A binder that settles on a protein surface must strip water from charged and polar groups, then repay that cost with well-placed partners and a close fit. Here the surface belongs to a putative amino acid ligase from Streptococcaceae, found clustered with an amidotransferase, and the binder is a nanobody. All structures and binding effects described are computed, not measured.

The target sequence, possibly a single domain: MSVAEFFGVAPEKIKAGFDKSRAVFGRQETFKIGDKSCTLVLIKNPVGASQALDMIKLAPYPFTLSVLLNANYADGIDTSWIWDANFEAVLDMDIPQAFAGGVRHSEIARRLRVTGYDENNITEAESLEDIMALIESQTTEHAYILATYTAMLQFREILASRHAVGKEMN

The starting nanobody: QVQLQESGGGLVQAGGSLRLSCAASAAIFSTRVMGWYRQAPGKERAAAAAATPRGVTIAADSVKGRFTISRDNAKNTVYLQMNSLKPEDTAVYYCAARSPLRPGEEYWGQGTQVTVSS

Folding the sequences together gives this model.
Amino acid sequence: MSVAEFFGVAPEKIKAGFDKSRAVFGRQETFKIGDKSCTLVLIKNPVGASQALDMIKLAPYPFTLSVLLNANYADGIDTSWIWDANFEAVLDMDIPQAFAGGVRHSEIARRLRVTGYDENNITEAESLEDIMALIESQTTEHAYILATYTAMLQFREILASRHAVGKEMN
Amino acid sequence: QVQLQESGGGLVQAGGSLRLSCAASAAIFSTRVMGWYRQAPGKERAAAAAATPRGVTIAADSVKGRFTISRDNAKNTVYLQMNSLKPEDTAVYYCAARSPLRPGEEYWGQGTQVTVSS
């Protein structure tokens, strides 16, 4: 069963929902970084990560893929669960550039390399500010960001800081 | 007022090399992604390479392996080493300083022409 069939949504309607819906496919948020349409999705275990990968596979456009892996107490210290998630699904997607981020960025980068995804298109950056800047620097218009819990919180804090800085300058 | 200063453009034969430089003030440079963008005749401006304050670099597929961006934080200068140049690389090259935290405070240079003859 595809993610679209689970939610009863046709592929063309899924595209229309990505830019403005927070809850179409469970815990996801949509927003802009510069002119990039971005979707942030929480991943915390192999089932959830595999479901997120199945969902983004339905996107009818090329996108950058960021995977942000922290290993703080709230995330669980053991990150071996990523080997049980179906990251091989990335081979069926149009991903010009992938980013491996967070404290355990090297573990995600290794996981992606083992799938057979072109390692020359994997860039690592521990800093989530750097990940956000790298996403903005691409010509690809769409981004998917899969993040563990504390990485998701950190990413949202950076976005909130960007909003607060803009208000203060007005 | 010029806040980013590019240099190093010019005319070069195919297969040749050029090194572009872009200097900025510490206030602009230290917290921003420094990048090189190019605009070929009749085309939209496109990213060529970028370097983050922490030294992470990325290059566009069309220039990977031929162009290398480097960043000298002590001199507030970013460089683009362009090797194995092709006529398709002919463009105006712009230095830019950008931050996702400060989207209204980006800076662009005036541009430097690179012309690669066949």

Numbering runs sequentially along each chain, not by an antibody scheme. The starting design, which has no reliable bound pose, serves as the initial running best.

Applied to the running best, p.Arg102Met is predicted to disfavor binding. It trades a positive charge in CDR3 for a flexible apolar side chain. Neither version docks convincingly, so contacts cannot explain the loss, and the mutation is dropped.

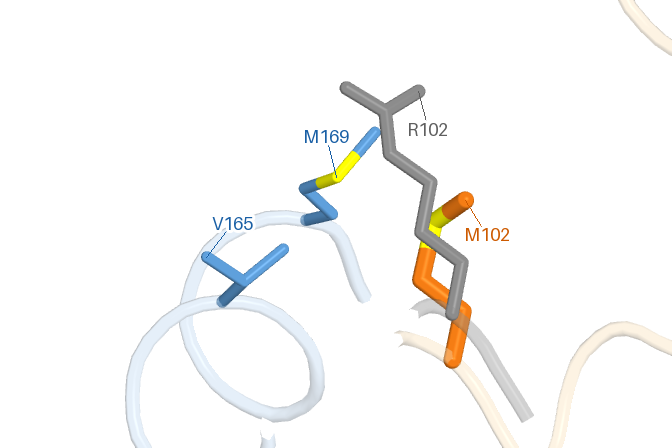
The p.Arg102Met site with target Val165 and Met169, showing the old side chain in gray, the new in orange and target residues in blue. Only one of the repeated predictions is pictured each time, with dashes for its possible hydrogen bonds; some don't hold up in repeat predictions, and the text doesn't count them.

Introducing p.Arg54Trp/p.Ile58Ser/p.Ser99Asn/p.Pro103Arg decreases the predicted affinity. This candidate alters both CDR2 and CDR3 yet still finds no settled position, so there is no interface to interpret. The starting design stays.

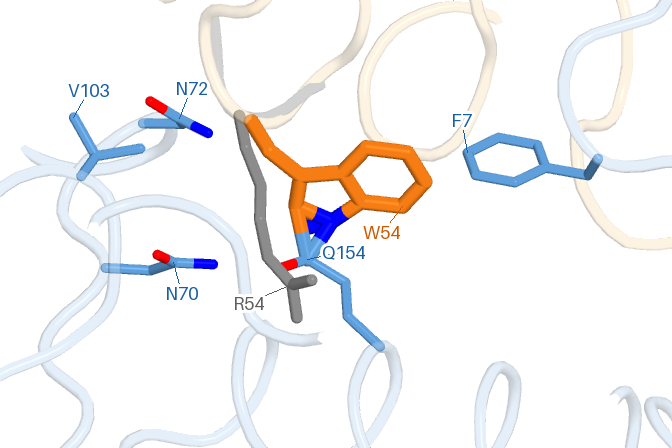
The p.Arg54Trp site, old binder laid onto the new pose, with target Phe7, Asn70 and Asn72.

Given p.Arg54Ser/p.Ile58Asn/p.Pro100Ile/p.Arg102Ser, modelled binding rises sharply, and a defined pose appears. In CDR2, Ser54 hydrogen-bonds to target Asp130, and Asn58 to target Gln97, Thr123 and Gln138. An amide can both donate and accept hydrogen bonds, which isoleucine cannot, so it plausibly suits this polar cluster. In CDR3, Ile100 rests against target Glu129 and Ala133 while its backbone bonds to target Arg162; Ser102 makes no lasting contact. No single mutation can be credited, and all four enter the running best.

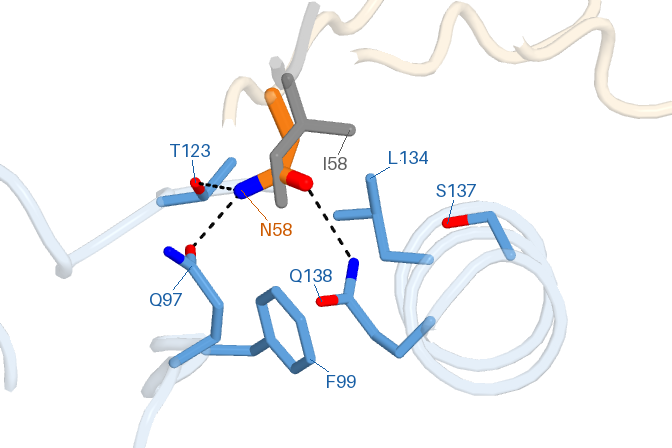
The p.Ile58Asn site with target Gln97, Thr123, Leu134 and Gln138.

The mutation p.Val56Ile greatly weakens the expected affinity. Val56 in CDR2 lies against target Ala125 and Asp130, and with isoleucine the pose becomes uncertain. Since the two differ by one methylene group, I infer a snug fit with little spare room. Valine is kept.

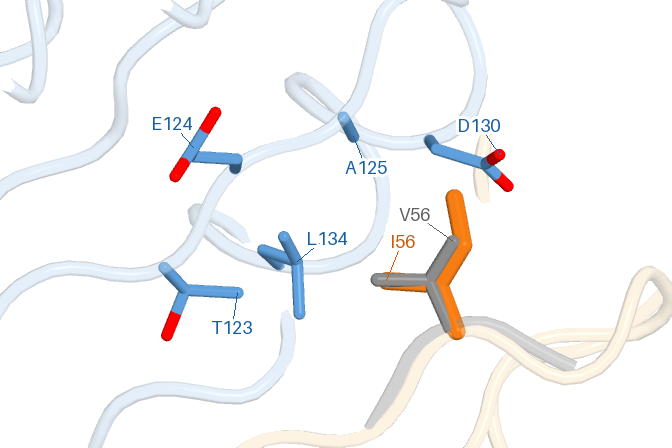
The p.Val56Ile variant laid onto the earlier pose, with target Ala125, Asp130 and Leu134.

In this binder, p.Ser54Arg/p.Asn58Val/p.Ile100Pro/p.Pro103Ile strongly reduces computed binding. A pose survives, with different contacts. Arg54 still touches target Asp130 but hydrogen-bonds to target Ser127 instead. Val58 leans on target Gln97 and Leu134 without the amide's hydrogen bonds. Pro100 meets target Met132, Ala133 and Glu136 but lacks the backbone bond to Arg162, and position 103 swaps a glancing contact with that arginine for others with target Gly166 and Met169. In the framework, Tyr37 gains contact with target Thr139, while Ala47 loses its hold on target Gln138 and Thr139. The lost hydrogen bonds are a likely cause, and the candidate is set aside.

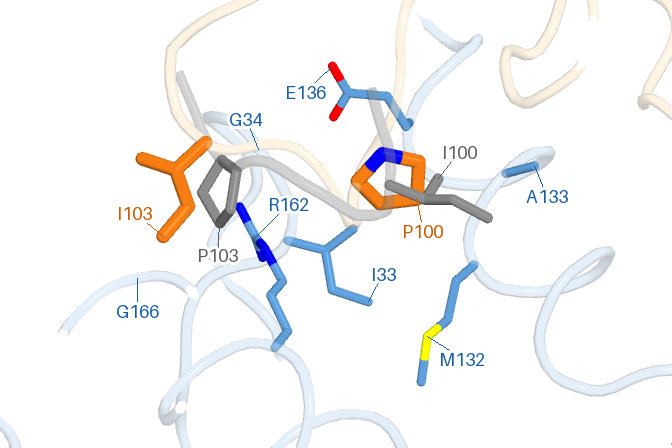
The p.Ile100Pro/p.Pro103Ile sites with target Met132, Ala133, Glu136 and Arg162.

Compared with the running best, p.Asn58His is predicted to be far worse. The bonds to target Gln97, Thr123 and Gln138 give way to an unresolved pose. Histidine can hydrogen-bond too, so polarity alone seems insufficient; its ring may be too large or point its nitrogens elsewhere. Asn58 remains.

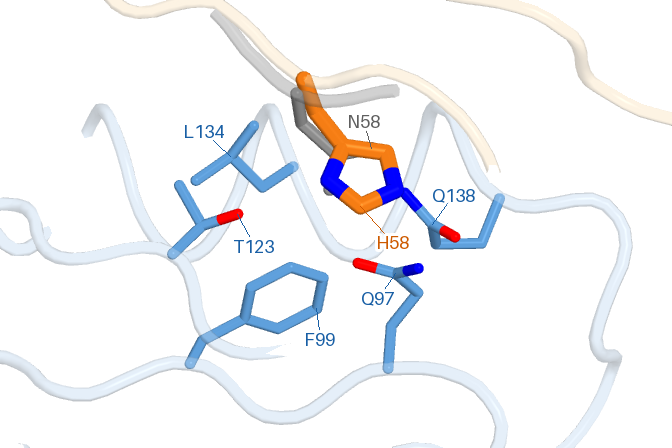
The p.Asn58His variant laid onto the earlier pose, with target Gln97, Thr123 and Gln138.

Applied to the running best, p.Asn58Leu heavily disfavors modelled binding, and no dependable pose remains. Leucine has roughly asparagine's shape but offers nothing to its polar partners. Together with the histidine result, this suggests that position 58 needs both the size and the chemistry of the amide, which is retained.

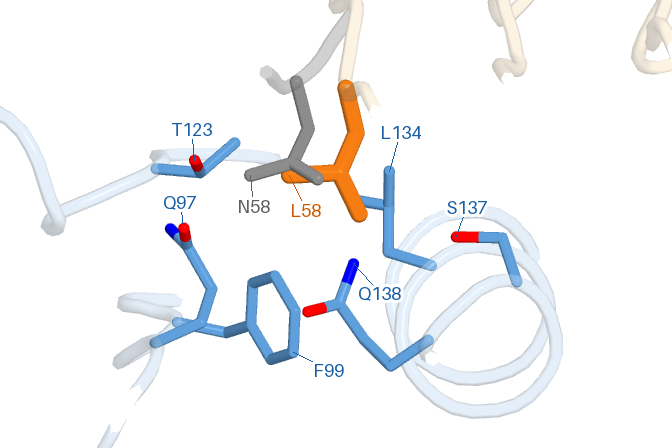
The p.Asn58Leu site with target Gln97, Phe99, Thr123 and Gln138.

Introducing p.Val33Ile/p.Ser54Ile/p.Arg98Phe/p.Leu101Arg greatly decreases predicted affinity. In the running best, Val33 of CDR1 sits on target Ala133, and Arg98 of CDR3 forms a salt bridge with target Asp35 and a hydrogen bond to the target's Glu136 backbone. Phenylalanine can make neither bond, Ile54 lacks the hydroxyl for target Asp130, and Arg101 puts a positive charge where leucine touched target Arg162. Any of these could explain why the candidate no longer docks clearly. None is kept.

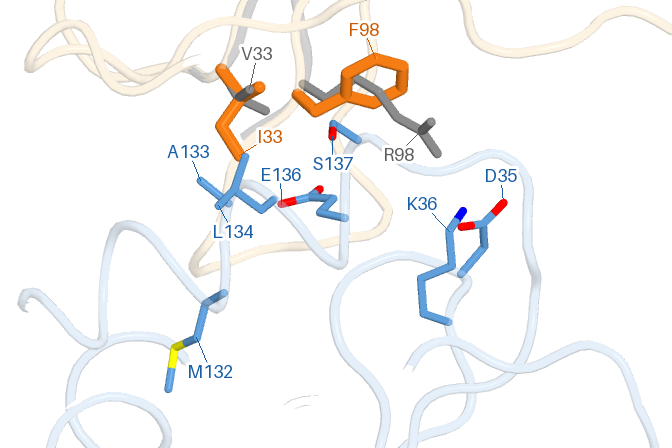
The p.Val33Ile/p.Arg98Phe sites laid onto the earlier pose, with target Asp35, Ala133 and Glu136.

Given p.Ala50Asp/p.Asn58Ser/p.Leu101Ile/p.Ser102Glu, expected binding drops steeply, and the pose is undetermined. Ala50 of CDR2 only grazes target Ser137, so aspartate there might bury an unpaired charge, and Ser58 may be too short to reach asparagine's partners. The effects of reshaping Leu101 against target Arg162 and charging the free Ser102 cannot be separated from these. The running best stands.

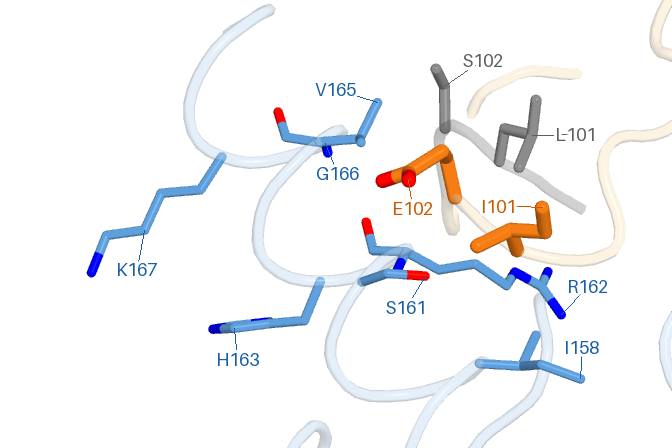
The p.Leu101Ile/p.Ser102Glu sites laid onto the earlier pose, with target Arg162, Gly166 and Lys167.

The combination p.Val33Leu/p.Thr52Asn/p.Asn58Tyr/p.Ile100Val severely weakens computed affinity and leaves no trustworthy pose. Thr52 in CDR2 hydrogen-bonds to target Asp130 and nestles against target Leu134, a double role suited to its hydroxyl and methyl groups. This candidate replaces it, enlarges positions 33 and 58, and shortens Ile100. Tyr58 is a reasonable suspect, though not isolated here, and all four are discarded.

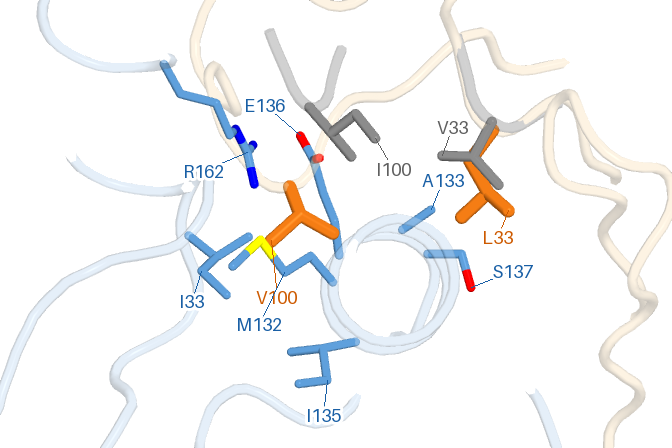
The p.Val33Leu/p.Ile100Val sites laid onto the earlier pose, with target Met132, Ala133 and Ser137.

In this binder, p.Arg98Tyr/p.Ile100Val greatly reduces predicted binding, again without a clear docking position. Tyrosine cannot keep the salt bridge to target Asp35, and valine offers less surface to target Glu129 and Ala133. The lost charge seems the bigger change, but neither mutation is tested alone. Arg98 and Ile100 stay.

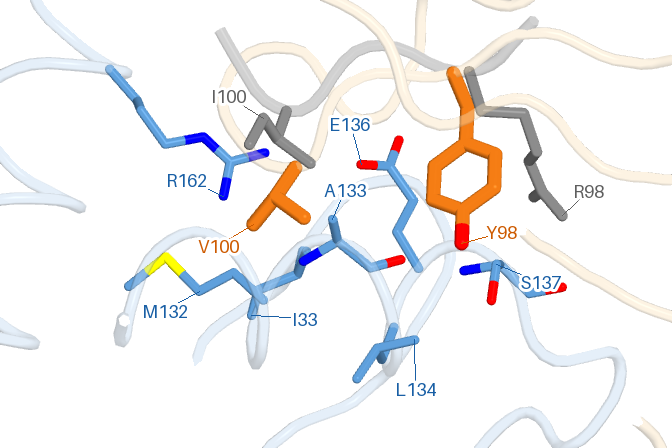
The p.Arg98Tyr/p.Ile100Val variant laid onto the earlier pose, with target Ala133, Glu136 and Arg162.

Set against the running best, p.Ser99Gly is predicted to bind better. Ser99 in CDR3 only brushes target Glu136 and Arg162; glycine keeps just the first of these light contacts, and framework Ala47 stops resting on target Gln138. The contacts do not explain the gain, although glycine may let the loop adopt a less strained backbone. Gly99 is carried forward.

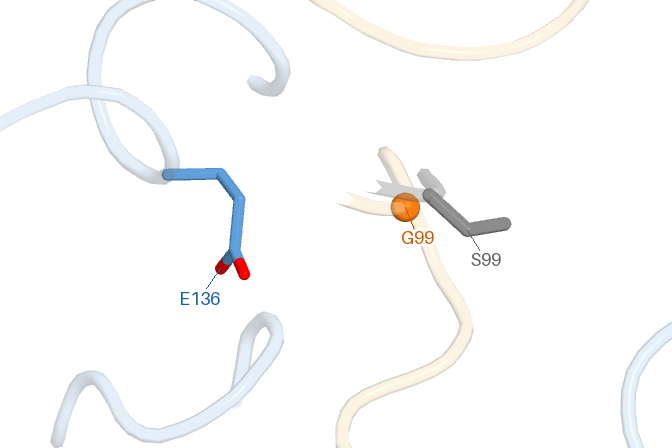
The p.Ser99Gly site with target Glu136.

Applied to the running best, p.Arg32Lys/p.Leu101Asp is roughly neutral for modelled binding. Position 32 in CDR1 has no persistent target contact with either side chain. Asp101 gives up leucine's contact with target Arg162 without finding a stable partner, and binder Glu106 now lies near the like-charged target Asp35. The running best is unchanged.

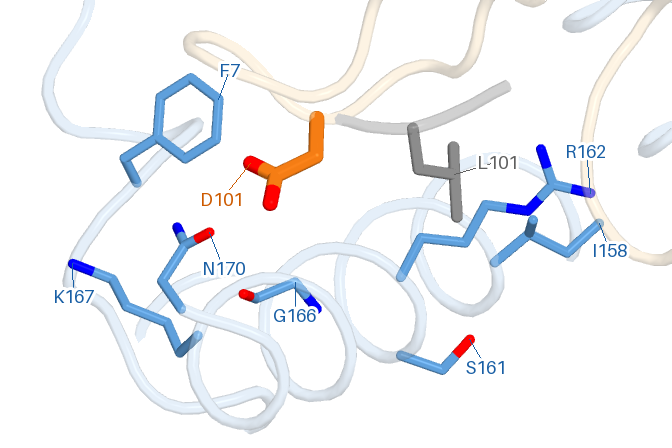
The p.Leu101Asp site with target Ser161, Arg162, Gly166 and Lys167.

Introducing p.Val56Ser/p.Thr57Ser/p.Leu101Asp/p.Pro103Phe sharply decreases expected affinity, and the pose loses definition. Serine removes the apolar surface that Val56 presents to target Ala125 and Asp130. Thr57 and Pro103 only skim target Thr123 and Gly34, respectively, though the proline may shape CDR3. Because Asp101 is tolerated in the previous candidate, suspicion falls on the other three mutations. Nothing is adopted.

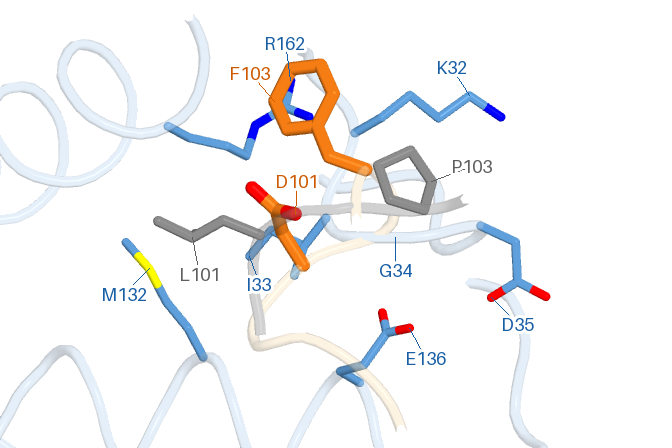
The p.Leu101Asp/p.Pro103Phe sites laid onto the earlier pose, with target Lys32, Gly34 and Arg162.

Given p.Leu101Asp/p.Glu106His, predicted binding rises. Where leucine simply lay against target Arg162, Asp101 forms a salt bridge with it, touches target Gly166 and shares a backbone hydrogen bond with target Gly34. Further along CDR3, Glu106 had a like-charged neighbor in target Glu136, whereas His106 hydrogen-bonds to both that residue and target Asp35. Since the earlier Asp101 candidates bring no gain, relieving the repulsion may be what lets the loop settle, but His106 is never tested alone. Both mutations are kept.

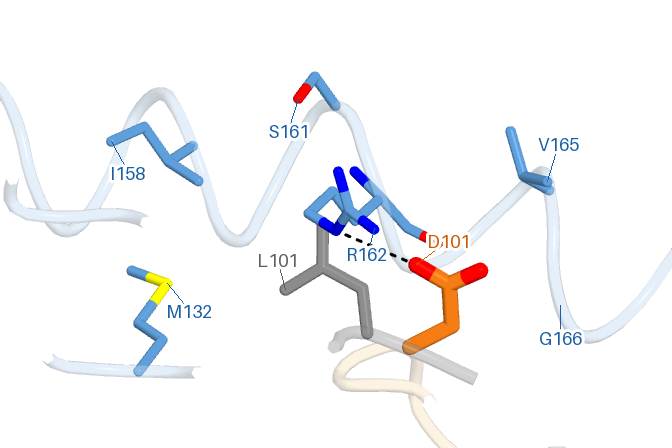
The p.Leu101Asp site with target Met132, Arg162 and Gly166.

The best design overall carries p.Arg54Ser/p.Ile58Asn/p.Ser99Gly/p.Pro100Ile/p.Leu101Asp/p.Arg102Ser/p.Glu106His. It has a confidently modelled interface and is predicted to bind far better than the start.

Its sequence: QVQLQESGGGLVQAGGSLRLSCAASAAIFSTRVMGWYRQAPGKERAAAAAATPSGVTNAADSVKGRFTISRDNAKNTVYLQMNSLKPEDTAVYYCAARGIDSPGEHYWGQGTQVTVSS

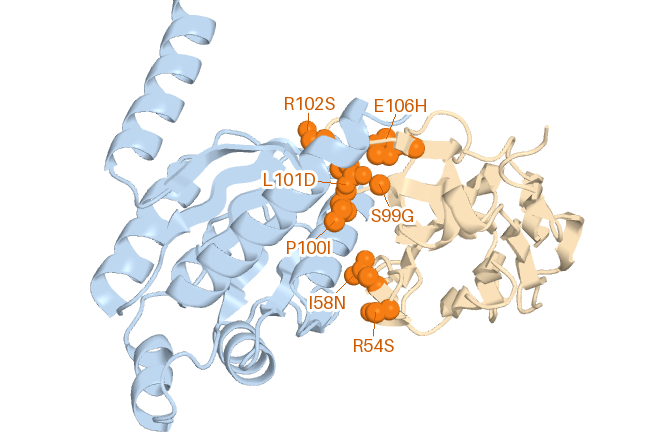
The whole final complex, with the target pale blue, the binder pale orange and side chains that differ from the start as orange spheres.

The predictions favor a binder that fits compact side chains against the target helix bearing Asp130, Ala133 and Leu134. On the binder, that means valines at 33 and 56, hydroxyls at 52 and 54 for target Asp130, and asparagine at 58 for target Gln97, Thr123 and Gln138. Single mutations support Val56 and Asn58 most directly. Framework Tyr37, Ala47, Asp61 and Lys64 add hydrogen bonds alongside.

In CDR3, they favor Arg98 and His106 facing the target's acidic Asp35 and Glu136, glycine at 99, a hydrophobic Ile100 against target Ile33, Met132 and Ala133, and, in company with His106, an Asp101 paired with target Arg162. Apart from the glycine, these preferences rest on combined mutations. The things to avoid are extra bulk at 56, ring-bearing or apolar replacements at 58, aromatics in place of Arg98, and probably a negative charge at 106, beside the target's acidic pair.